The target was Gp21 from Enquatrovirus: MKVNVLRRKKVPFFQINCGSCFQHDDDYYMKCSYQSKEHFYGVNLQTGHLFTFDNNDFVYPVTLEACIPDPLNK

The starting antibody Fv, with its heavy chain (HC) and light chain (LC) each numbered sequentially, was: VH: EVQLVESGGGLVQPDGSLRLSCAVSGYSINSNSWWNWIRQTPGKGLEWVASVYSNGYAYYNPSVKGRITISRDGSKNTFYLQMNSLRAEDTAVYYCAKVGDESYYWYFDVWGQGTLVTVSS VL: DIQLTQSPSSLSASVGDRVTITCRASKSVTYDDDNFLNWYQQKPGRAPKLLIYAASDLESGVPSRFSGSGSGTDFTLTISSLQPEDFATYYCQQSFSYPLTFGQGTKVEIK

In silico complex, binder last:
Amino acid sequence: MKVNVLRRKKVPFFQINCGSCFQHDDDYYMKCSYQSKEHFYGVNLQTGHLFTFDNNDFVYPVTLEACIPDPLNK
Amino acid sequence: EVQLVESGGGLVQPDGSLRLSCAVSGYSINSNSWWNWIRQTPGKGLEWVASVYSNGYAYYNPSVKGRITISRDGSKNTFYLQMNSLRAEDTAVYYCAKVGDESYYWYFDVWGQGTLVTVSS
Amino acid sequence: DIQLTQSPSSLSASVGDRVTITCRASKSVTYDDDNFLNWYQQKPGRAPKLLIYAASDLESGVPSRFSGSGSGTDFTLTISSLQPEDFATYYCQQSFSYPLTFGQGTKVEIK
């Protein structure tokens, strides 16, 4: 019997699309479209802090969805 | 069918400039994909040069940084390679290529036919 | 930068032969079970054509006689029964590390 287990995969940071989200060290980030001469950035979605990433840092790509809470579901 | 067609190659003098164009059909360059230039010489083989994302965000091979600019024009469905301060080692066939849509493995699934750039010595 | 070294640089083979080409990376191009290594075929005067991505996944429309294997630093492209249209140069390429790099190529000549 062949069993296939789907697993989360990591990719190097440079492969993440601008505006796409990733997880690194238990925090969630978005790859920023801003780049400086020598630095590449992600914003921590929980704190709003801007962090630098090495293009070769391995991160988990994630699909995140922001929701406005349903007022009827309070 | 996605097609990429390079143009703008030719003979240039050392320290000159040249702008290559890659016209894309059958696919929007505004889509979530990376658009690339890759060059080929008999001595060095295939070398990745630069990538641009739909929003203009760019990556460059360190070997060409400072002399080369990749850019895009979504209204013409075309992306470009501006090369300045050309040297003999820039002589190559230049291909444009697209990164595959569903993979984070950054493979190049569609290529143009190539355009030859010759820097005279 | 990750250097990719292919072996052999060239070979001659007869139609029907099994052909094996290797690609050795200067550093691992594998994270867990994911291999960031791709294979291309280039015929004379033509652009490269993707054959295999992620070391072993066959691109749509590529004949099943092509297969890929390996992990870490050592990868293999195999043509199980060489056909006349397989006369070409084959390249490996890694996307594990920025900047992207290609192997120097393996030229396959058919007798």

All structures here were modeled, and every effect on binding is a prediction drawn from them, not a measurement.

The predicted consequence of LC Asp33Glu/Phe36Leu was weakened binding. In CDR-L1, Phe36 had rested against target Val11, Pro12 and Phe58, whereas the smaller leucine reached only Pro12. LC position 33 just grazed target Arg7 with either acid, so reduced hydrophobic coverage was the likelier cause. The starting Fv remained the working design.

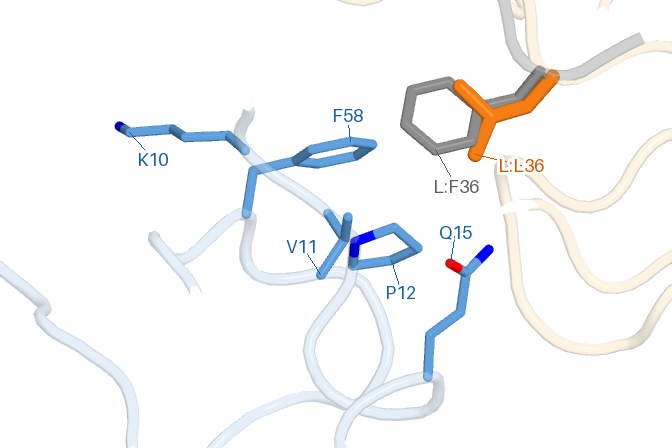
LC Phe36Leu near target Val11, Pro12 and Phe58, with the old side chain gray, the new one orange and target residues blue. Only one of the repeated predictions is pictured each time, with dashes for its possible hydrogen bonds; a bond that most other predictions lack is treated as absent in the text.

The mutant bearing HC Tyr57Arg/Tyr104Val was predicted to fall far short of the working design. Tyr57 in CDR-H2 had covered target Cys18, Lys31, Ser33 and Gln35, while Tyr104 in CDR-H3 had met target Val11 and Pro61. The mutant could not be placed reliably, so the cost of removing each ring was unresolved.

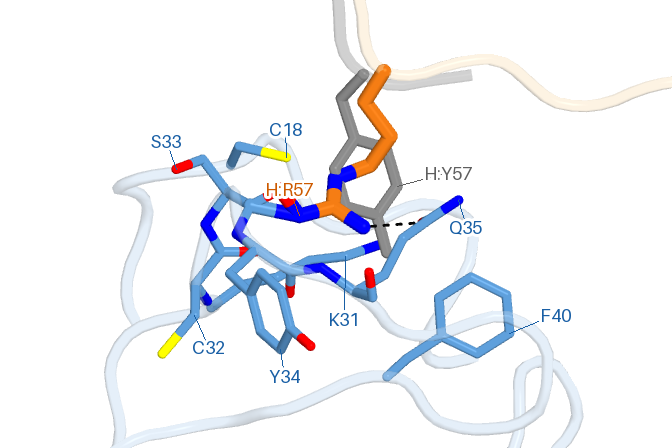
HC Tyr57Arg beside target Cys18, Lys31, Ser33 and Gln35.

Modeled binding after HC Tyr105Phe/LC Phe36Pro was weaker. The proline made no lasting contact, and HC Phe105 in CDR-H3 took over target Val11, Pro12 and Phe58, where its predecessor had only brushed target Lys9 and Gln15. Supplying the ring from another loop apparently did not compensate, or proline may have disturbed CDR-L1.

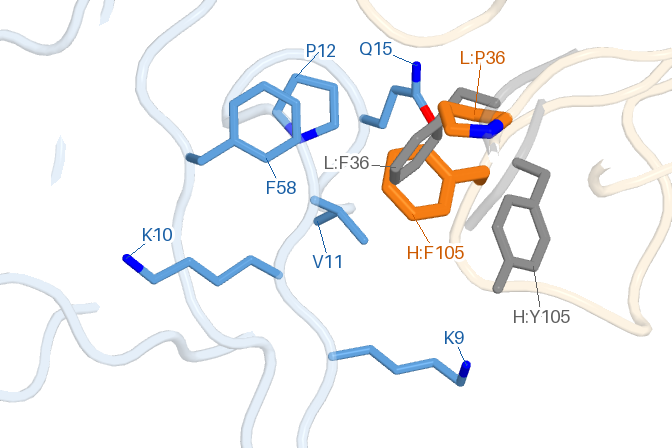
HC Tyr105Phe/LC Phe36Pro around target Val11, Pro12 and Phe58.

HC Tyr59Leu/LC Phe96Leu resulted in greatly weakened predicted binding. Tyr59 in CDR-H2 had lain against target Phe14, Phe40 and Asn55 and hydrogen-bonded to Lys31 and Asn55, while Phe96 in CDR-L3 had touched target Phe58. No dependable binding geometry emerged, but leucine offers neither a flat ring nor a hydroxyl, a plausible reason for the drop.

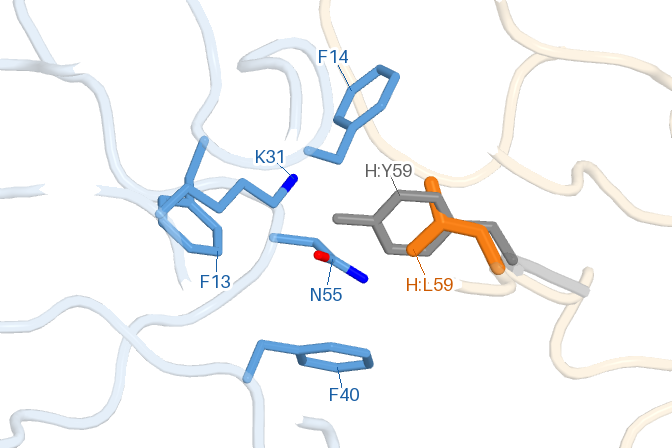
HC Tyr59Leu among target Phe14, Lys31, Phe40 and Asn55.

The mutant carrying HC Tyr53Asn/Tyr59Trp underperformed the working design by a wide computed margin. Tyr53 in CDR-H2 had leaned on target Asn17 and Cys18. Asparagine removed that ring, while tryptophan added bulk and lacked the hydroxyl of HC Tyr59. With the mutant's placement uncertain, either substitution could have been responsible.

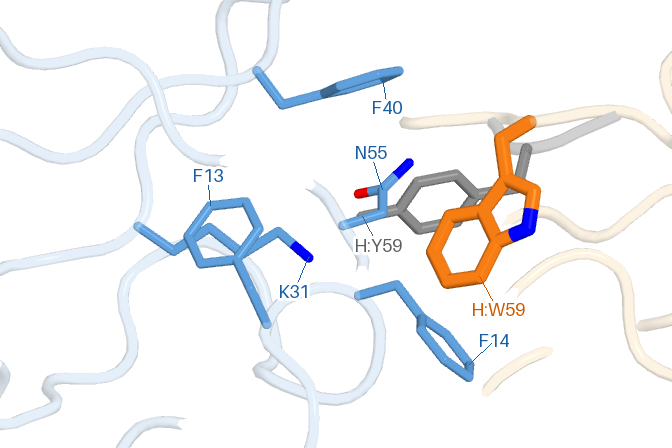
HC Tyr59Trp, overlaid on the earlier design's pose, near target Phe14, Lys31, Phe40 and Asn55.

Binding after HC Trp34His/LC Tyr31Asp was expected to be much weaker. Trp34 in CDR-H1 had hydrogen-bonded to target Asn17, and Tyr31 in CDR-L1 had contacted target Lys10 and Phe58, with a hydrogen bond to the lysine. A carboxylate may be a poor neighbor for that phenylalanine, though the modeled complex was too uncertain to tell.

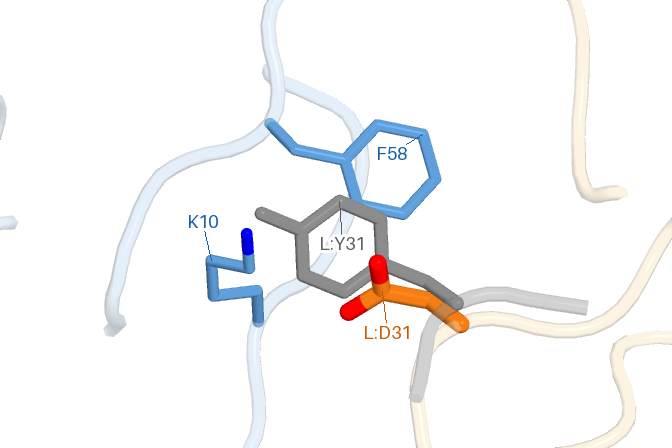
LC Tyr31Asp beside target Lys10 and Phe58.

The computed consequence of HC Tyr105Phe/LC Leu100Tyr was severely weakened binding. HC Tyr105 had been peripheral, but Leu100 in CDR-L3 had sat directly against target Phe14, which several binder side chains surrounded. A tyrosine might have overcrowded that space, although there was no trustworthy pose to confirm it.

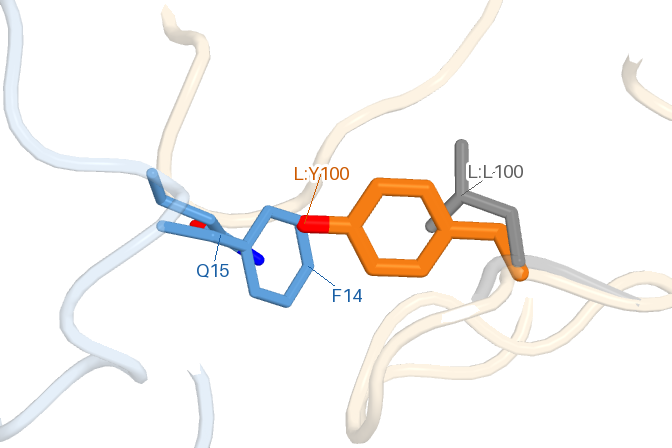
LC Leu100Tyr, overlaid on the earlier design's pose, near target Phe14 and Gln15.

The mutant bearing HC Tyr53Asn/LC Asp33Gly was predicted to underperform the working design. HC Asn53 scarcely reached target Asn17 and Cys18, which the tyrosine had covered, and LC position 33 stayed marginal to target Arg7. Among other shifts, LC Tyr31 lost its hydrogen bond to target Lys10. Lost packing or a more flexible CDR-L1 could have accounted for the decline.

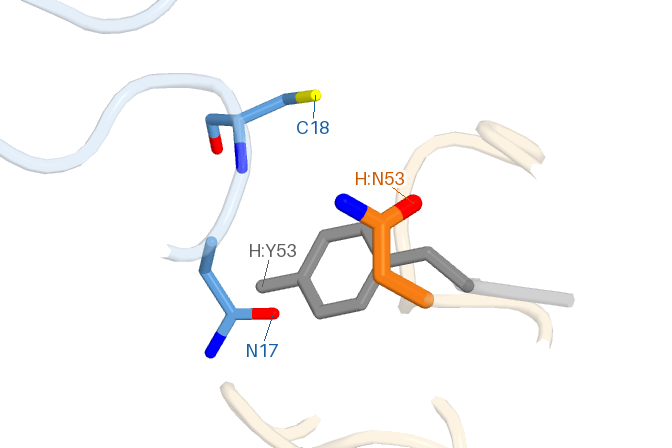
HC Tyr53Asn beside target Asn17 and Cys18.

Predicted binding after HC Tyr57Phe/Asp101Gly was stronger. Phe57 kept the contacts with target Cys18, Lys31, Ser33 and Gln35 and added Phe40, suggesting that a ring without a hydroxyl settled better against this partly nonpolar surface. Position 101 in CDR-H3 had no persistent contact before or after, but removing its charge or freeing its backbone might also have helped. Both substitutions entered the working design.

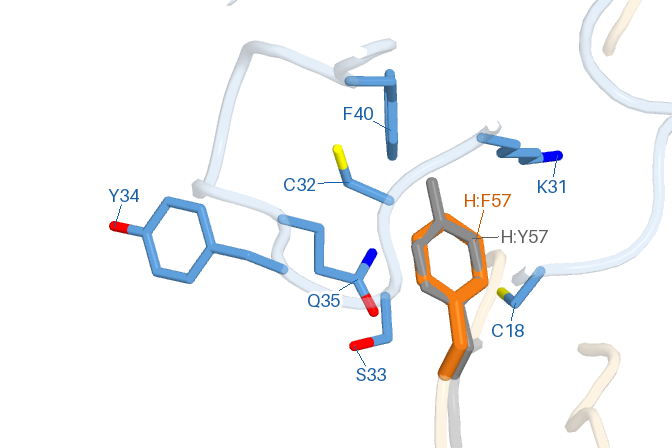
HC Tyr57Phe among target Cys18, Lys31, Ser33, Gln35 and Phe40.

HC Trp106Gly/LC Phe96Met led to weakened binding in the model. Trp106 in CDR-H3 had pressed against target Phe14 and Gln15, whereas glycine offered only a backbone hydrogen bond to Gln15. LC Met96 still met target Phe58, so the missing indole seemed the larger problem. LC Phe36 also lost touch with target Val11.

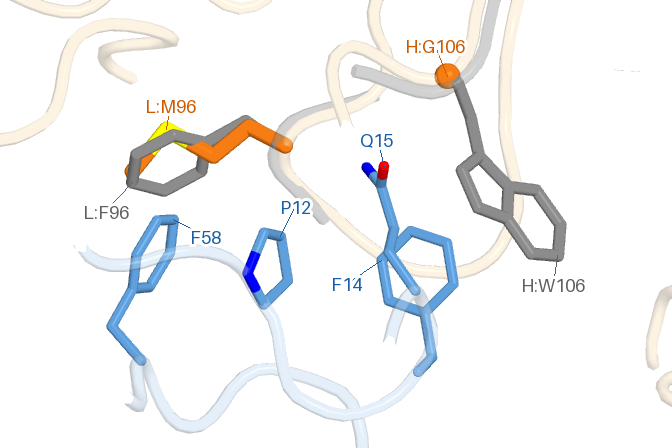
HC Trp106Gly/LC Phe96Met around target Phe14, Gln15 and Phe58.

The mutant carrying HC Phe57Leu/Ser103Gln was predicted to perform much like the working design. Leu57 gave up target Lys31 but retained Cys18, Ser33, Gln35 and Phe40, and position 103 in CDR-H3 made no stable contact either way. Nonpolar bulk therefore seemed to matter more than aromaticity at HC position 57. Neither substitution was kept.

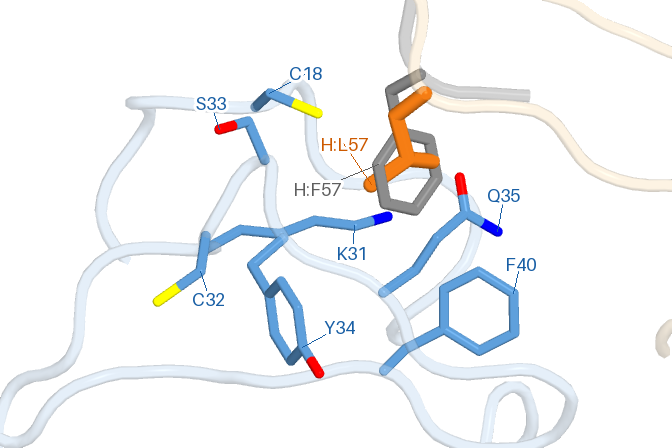
HC Phe57Leu among target Cys18, Lys31, Ser33, Gln35 and Phe40.

Computed binding after HC Trp106Leu/LC Asp34Trp was far weaker. HC Leu106 still touched target Phe14 and Gln15. In CDR-L1, Trp34 stayed against target Lys9 but could not keep the aspartate's salt bridge to target Arg7, which passed to LC Asp33. HC Asn55 and Lys65 also lost contacts. A smaller side chain at one site and a missing charge at the other may both have contributed.

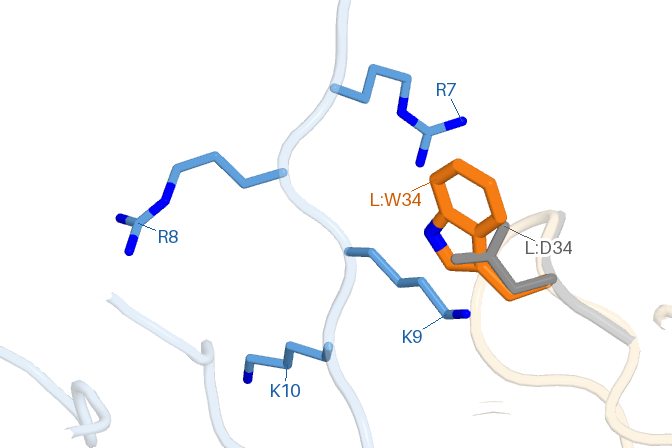
LC Asp34Trp near target Arg7 and Lys9.

The predicted consequence of HC Tyr53His/LC Asp32Ser was sharply weakened binding. HC His53 held on to target Asn17 but not Cys18, while position 32 in CDR-L1 only skimmed target Arg7 in either form. Less negative charge near that basic stretch might have mattered, but the contacts did not explain so large a drop.

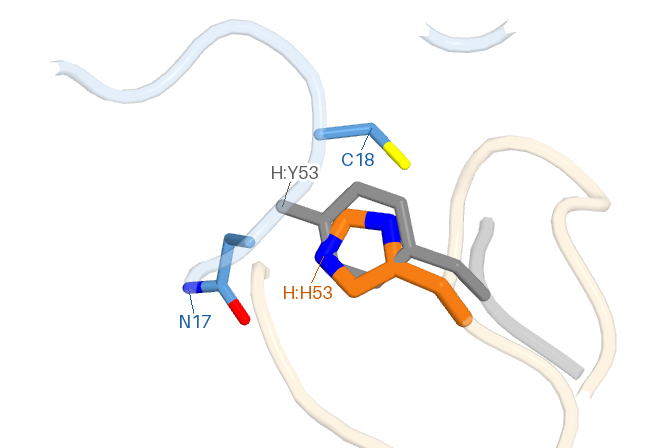
HC Tyr53His beside target Asn17 and Cys18.

The mutant bearing HC Tyr53Gln/LC Asp34Thr trailed the working design in predicted binding. HC Gln53 preserved contact with target Asn17 and Cys18 and hydrogen-bonded to the latter's backbone, although HC Asn55 no longer lay against that cysteine. LC Thr34 lost the salt bridge to target Arg7 and hardly reached Lys9, again suggesting that an acid suited this position.

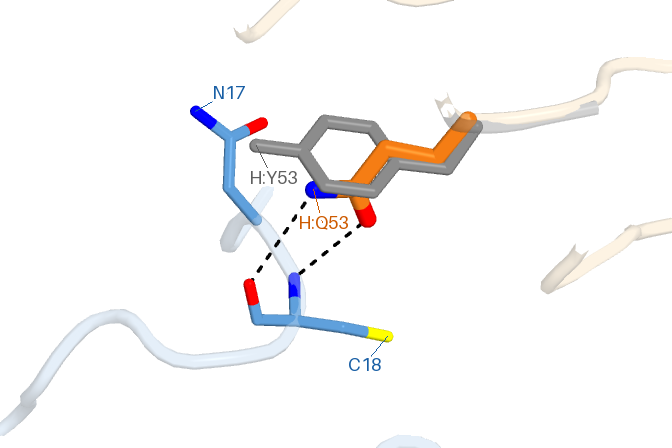
HC Tyr53Gln beside target Asn17 and Cys18.

Binding after LC Tyr31Val/Tyr98Leu was computed to be stronger. Val31 still contacted target Lys10 and Phe58, without the tyrosine's hydrogen bond. Leu98 in CDR-L3 retained target Phe14 and Asn55, along with its backbone hydrogen bond to Asn56. Nearby, HC Tyr59 exchanged its bond to target Asn55 for one to the Phe14 backbone. Smaller nonpolar residues may have let the interface settle, though neither was tested alone. Both joined the working design.

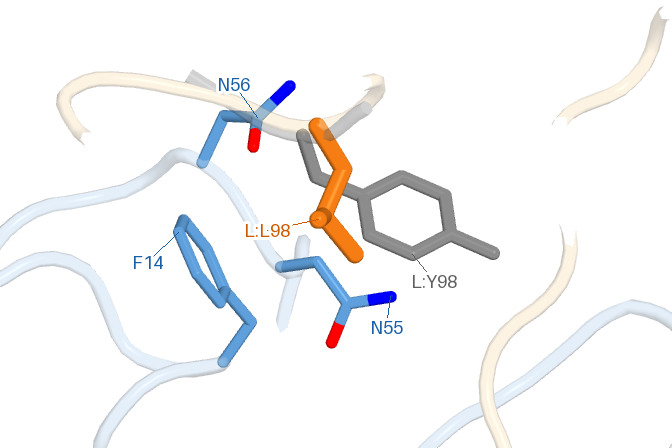
LC Tyr98Leu near target Phe14, Asn55 and Asn56.

HC Ala58Thr/Gly100Asp resulted in strengthened predicted binding. Thr58 in CDR-H2 made the same backbone hydrogen bond to target Gln35 as alanine had, and position 100 in CDR-H3 still lacked a consistent contact. New hydrogen bonds appeared elsewhere, from HC Asn32 and the HC Gly101 backbone to target Asn17, and from HC Tyr105 to target Lys9. The benefit thus seemed indirect, perhaps through a reshaped CDR-H3. Both substitutions were carried forward.

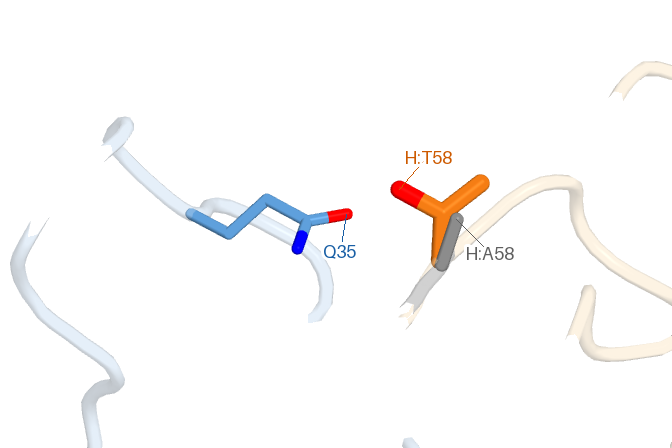
HC Ala58Thr beside target Gln35.

The mutant carrying HC Trp106Thr/LC Phe96Ile was expected to bind less well than the working design. HC Thr106 hydrogen-bonded to target Gln15 but no longer covered Phe14, while LC Ile96 kept target Phe58. HC Tyr105 lost its bonds to target Lys9 and Gln15 as others formed. The new polar contacts apparently could not replace the tryptophan's broad surface.

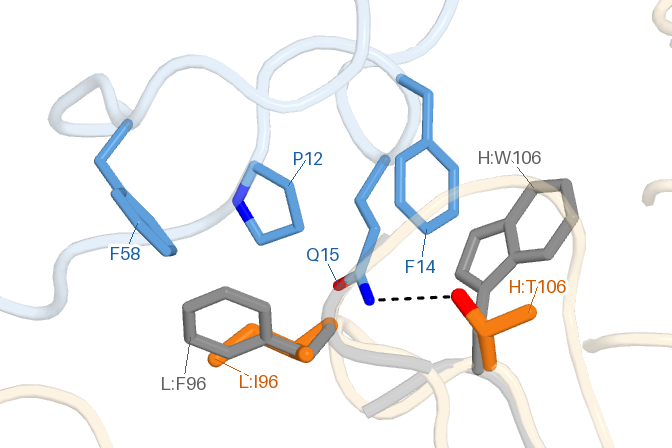
HC Trp106Thr/LC Phe96Ile around target Phe14, Gln15 and Phe58.

Modeled binding after HC Phe57Trp/Tyr59Ser was much weaker. Trp57 reached the same target residues as phenylalanine had. Ser59, however, lost all of the tyrosine's interactions with target Phe14, Lys31, Phe40 and Asn55, making it the more probable cause. The working design stayed unchanged.

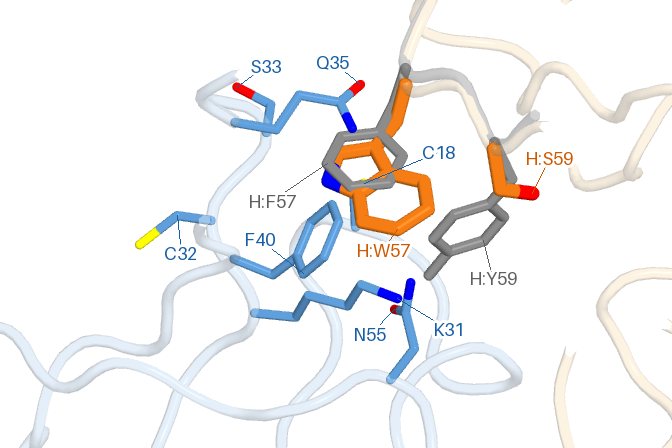
HC Phe57Trp/Tyr59Ser among target Cys18, Lys31, Phe40 and Asn55.

The best design overall combined HC Tyr57Phe/Ala58Thr/Gly100Asp/Asp101Gly with LC Tyr31Val/Tyr98Leu. Its interface was modeled with confidence, and its predicted binding was far better than that of the starting Fv.

Its sequence was: VH: EVQLVESGGGLVQPDGSLRLSCAVSGYSINSNSWWNWIRQTPGKGLEWVASVYSNGFTYYNPSVKGRITISRDGSKNTFYLQMNSLRAEDTAVYYCAKVDGESYYWYFDVWGQGTLVTVSS VL: DIQLTQSPSSLSASVGDRVTITCRASKSVTVDDDNFLNWYQQKPGRAPKLLIYAASDLESGVPSRFSGSGSGTDFTLTISSLQPEDFATYYCQQSFSLPLTFGQGTKVEIK

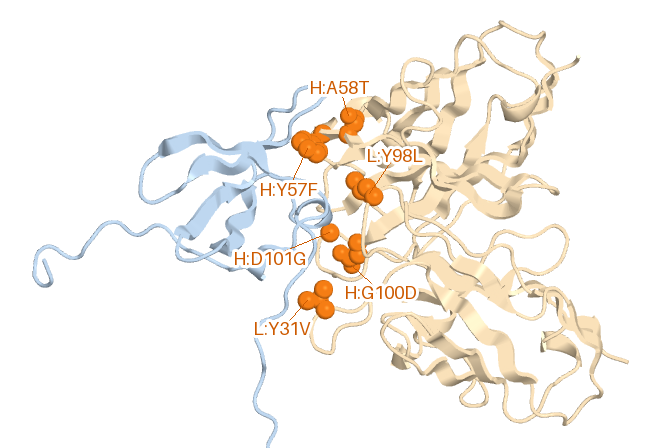
The whole final complex, with the target pale blue, the binder pale orange and side chains that differ from the start as orange spheres.

Against Gp21, the predictions favored a binder that surrounded target Phe14 with HC Tyr59, HC Trp106 and leucines at LC positions 98 and 100. HC Tyr59 appeared especially well suited, supplying both a ring and hydrogen bonds. Aromatic residues were also preferred at LC position 36, over target Val11, Pro12 and Phe58, and as tyrosines at HC position 53, beside target Asn17 and Cys18, and HC position 104, beside target Val11 and Pro61. Phenylalanine or leucine served at HC position 57, and valine sufficed at LC position 31, sharing target Phe58 with LC Phe96.

At the polar edges, the models favored LC Asp34 near the target's basic stretch, where it paired first with Arg7 and finally with Lys9, along with hydrogen bonds to target Gln15, Asn17, Gln35 and Asn56. HC Asp100 and Gly101 may have helped position CDR-H3 for some of these. The predictions disfavored mutants that shrank HC Tyr53, HC Trp106 or LC Phe36, replaced HC Tyr59, enlarged LC Leu100, neutralized LC Asp34, or put a charge at HC position 57 or LC position 31. Because substitutions always came in pairs, each single-position preference remained an inference.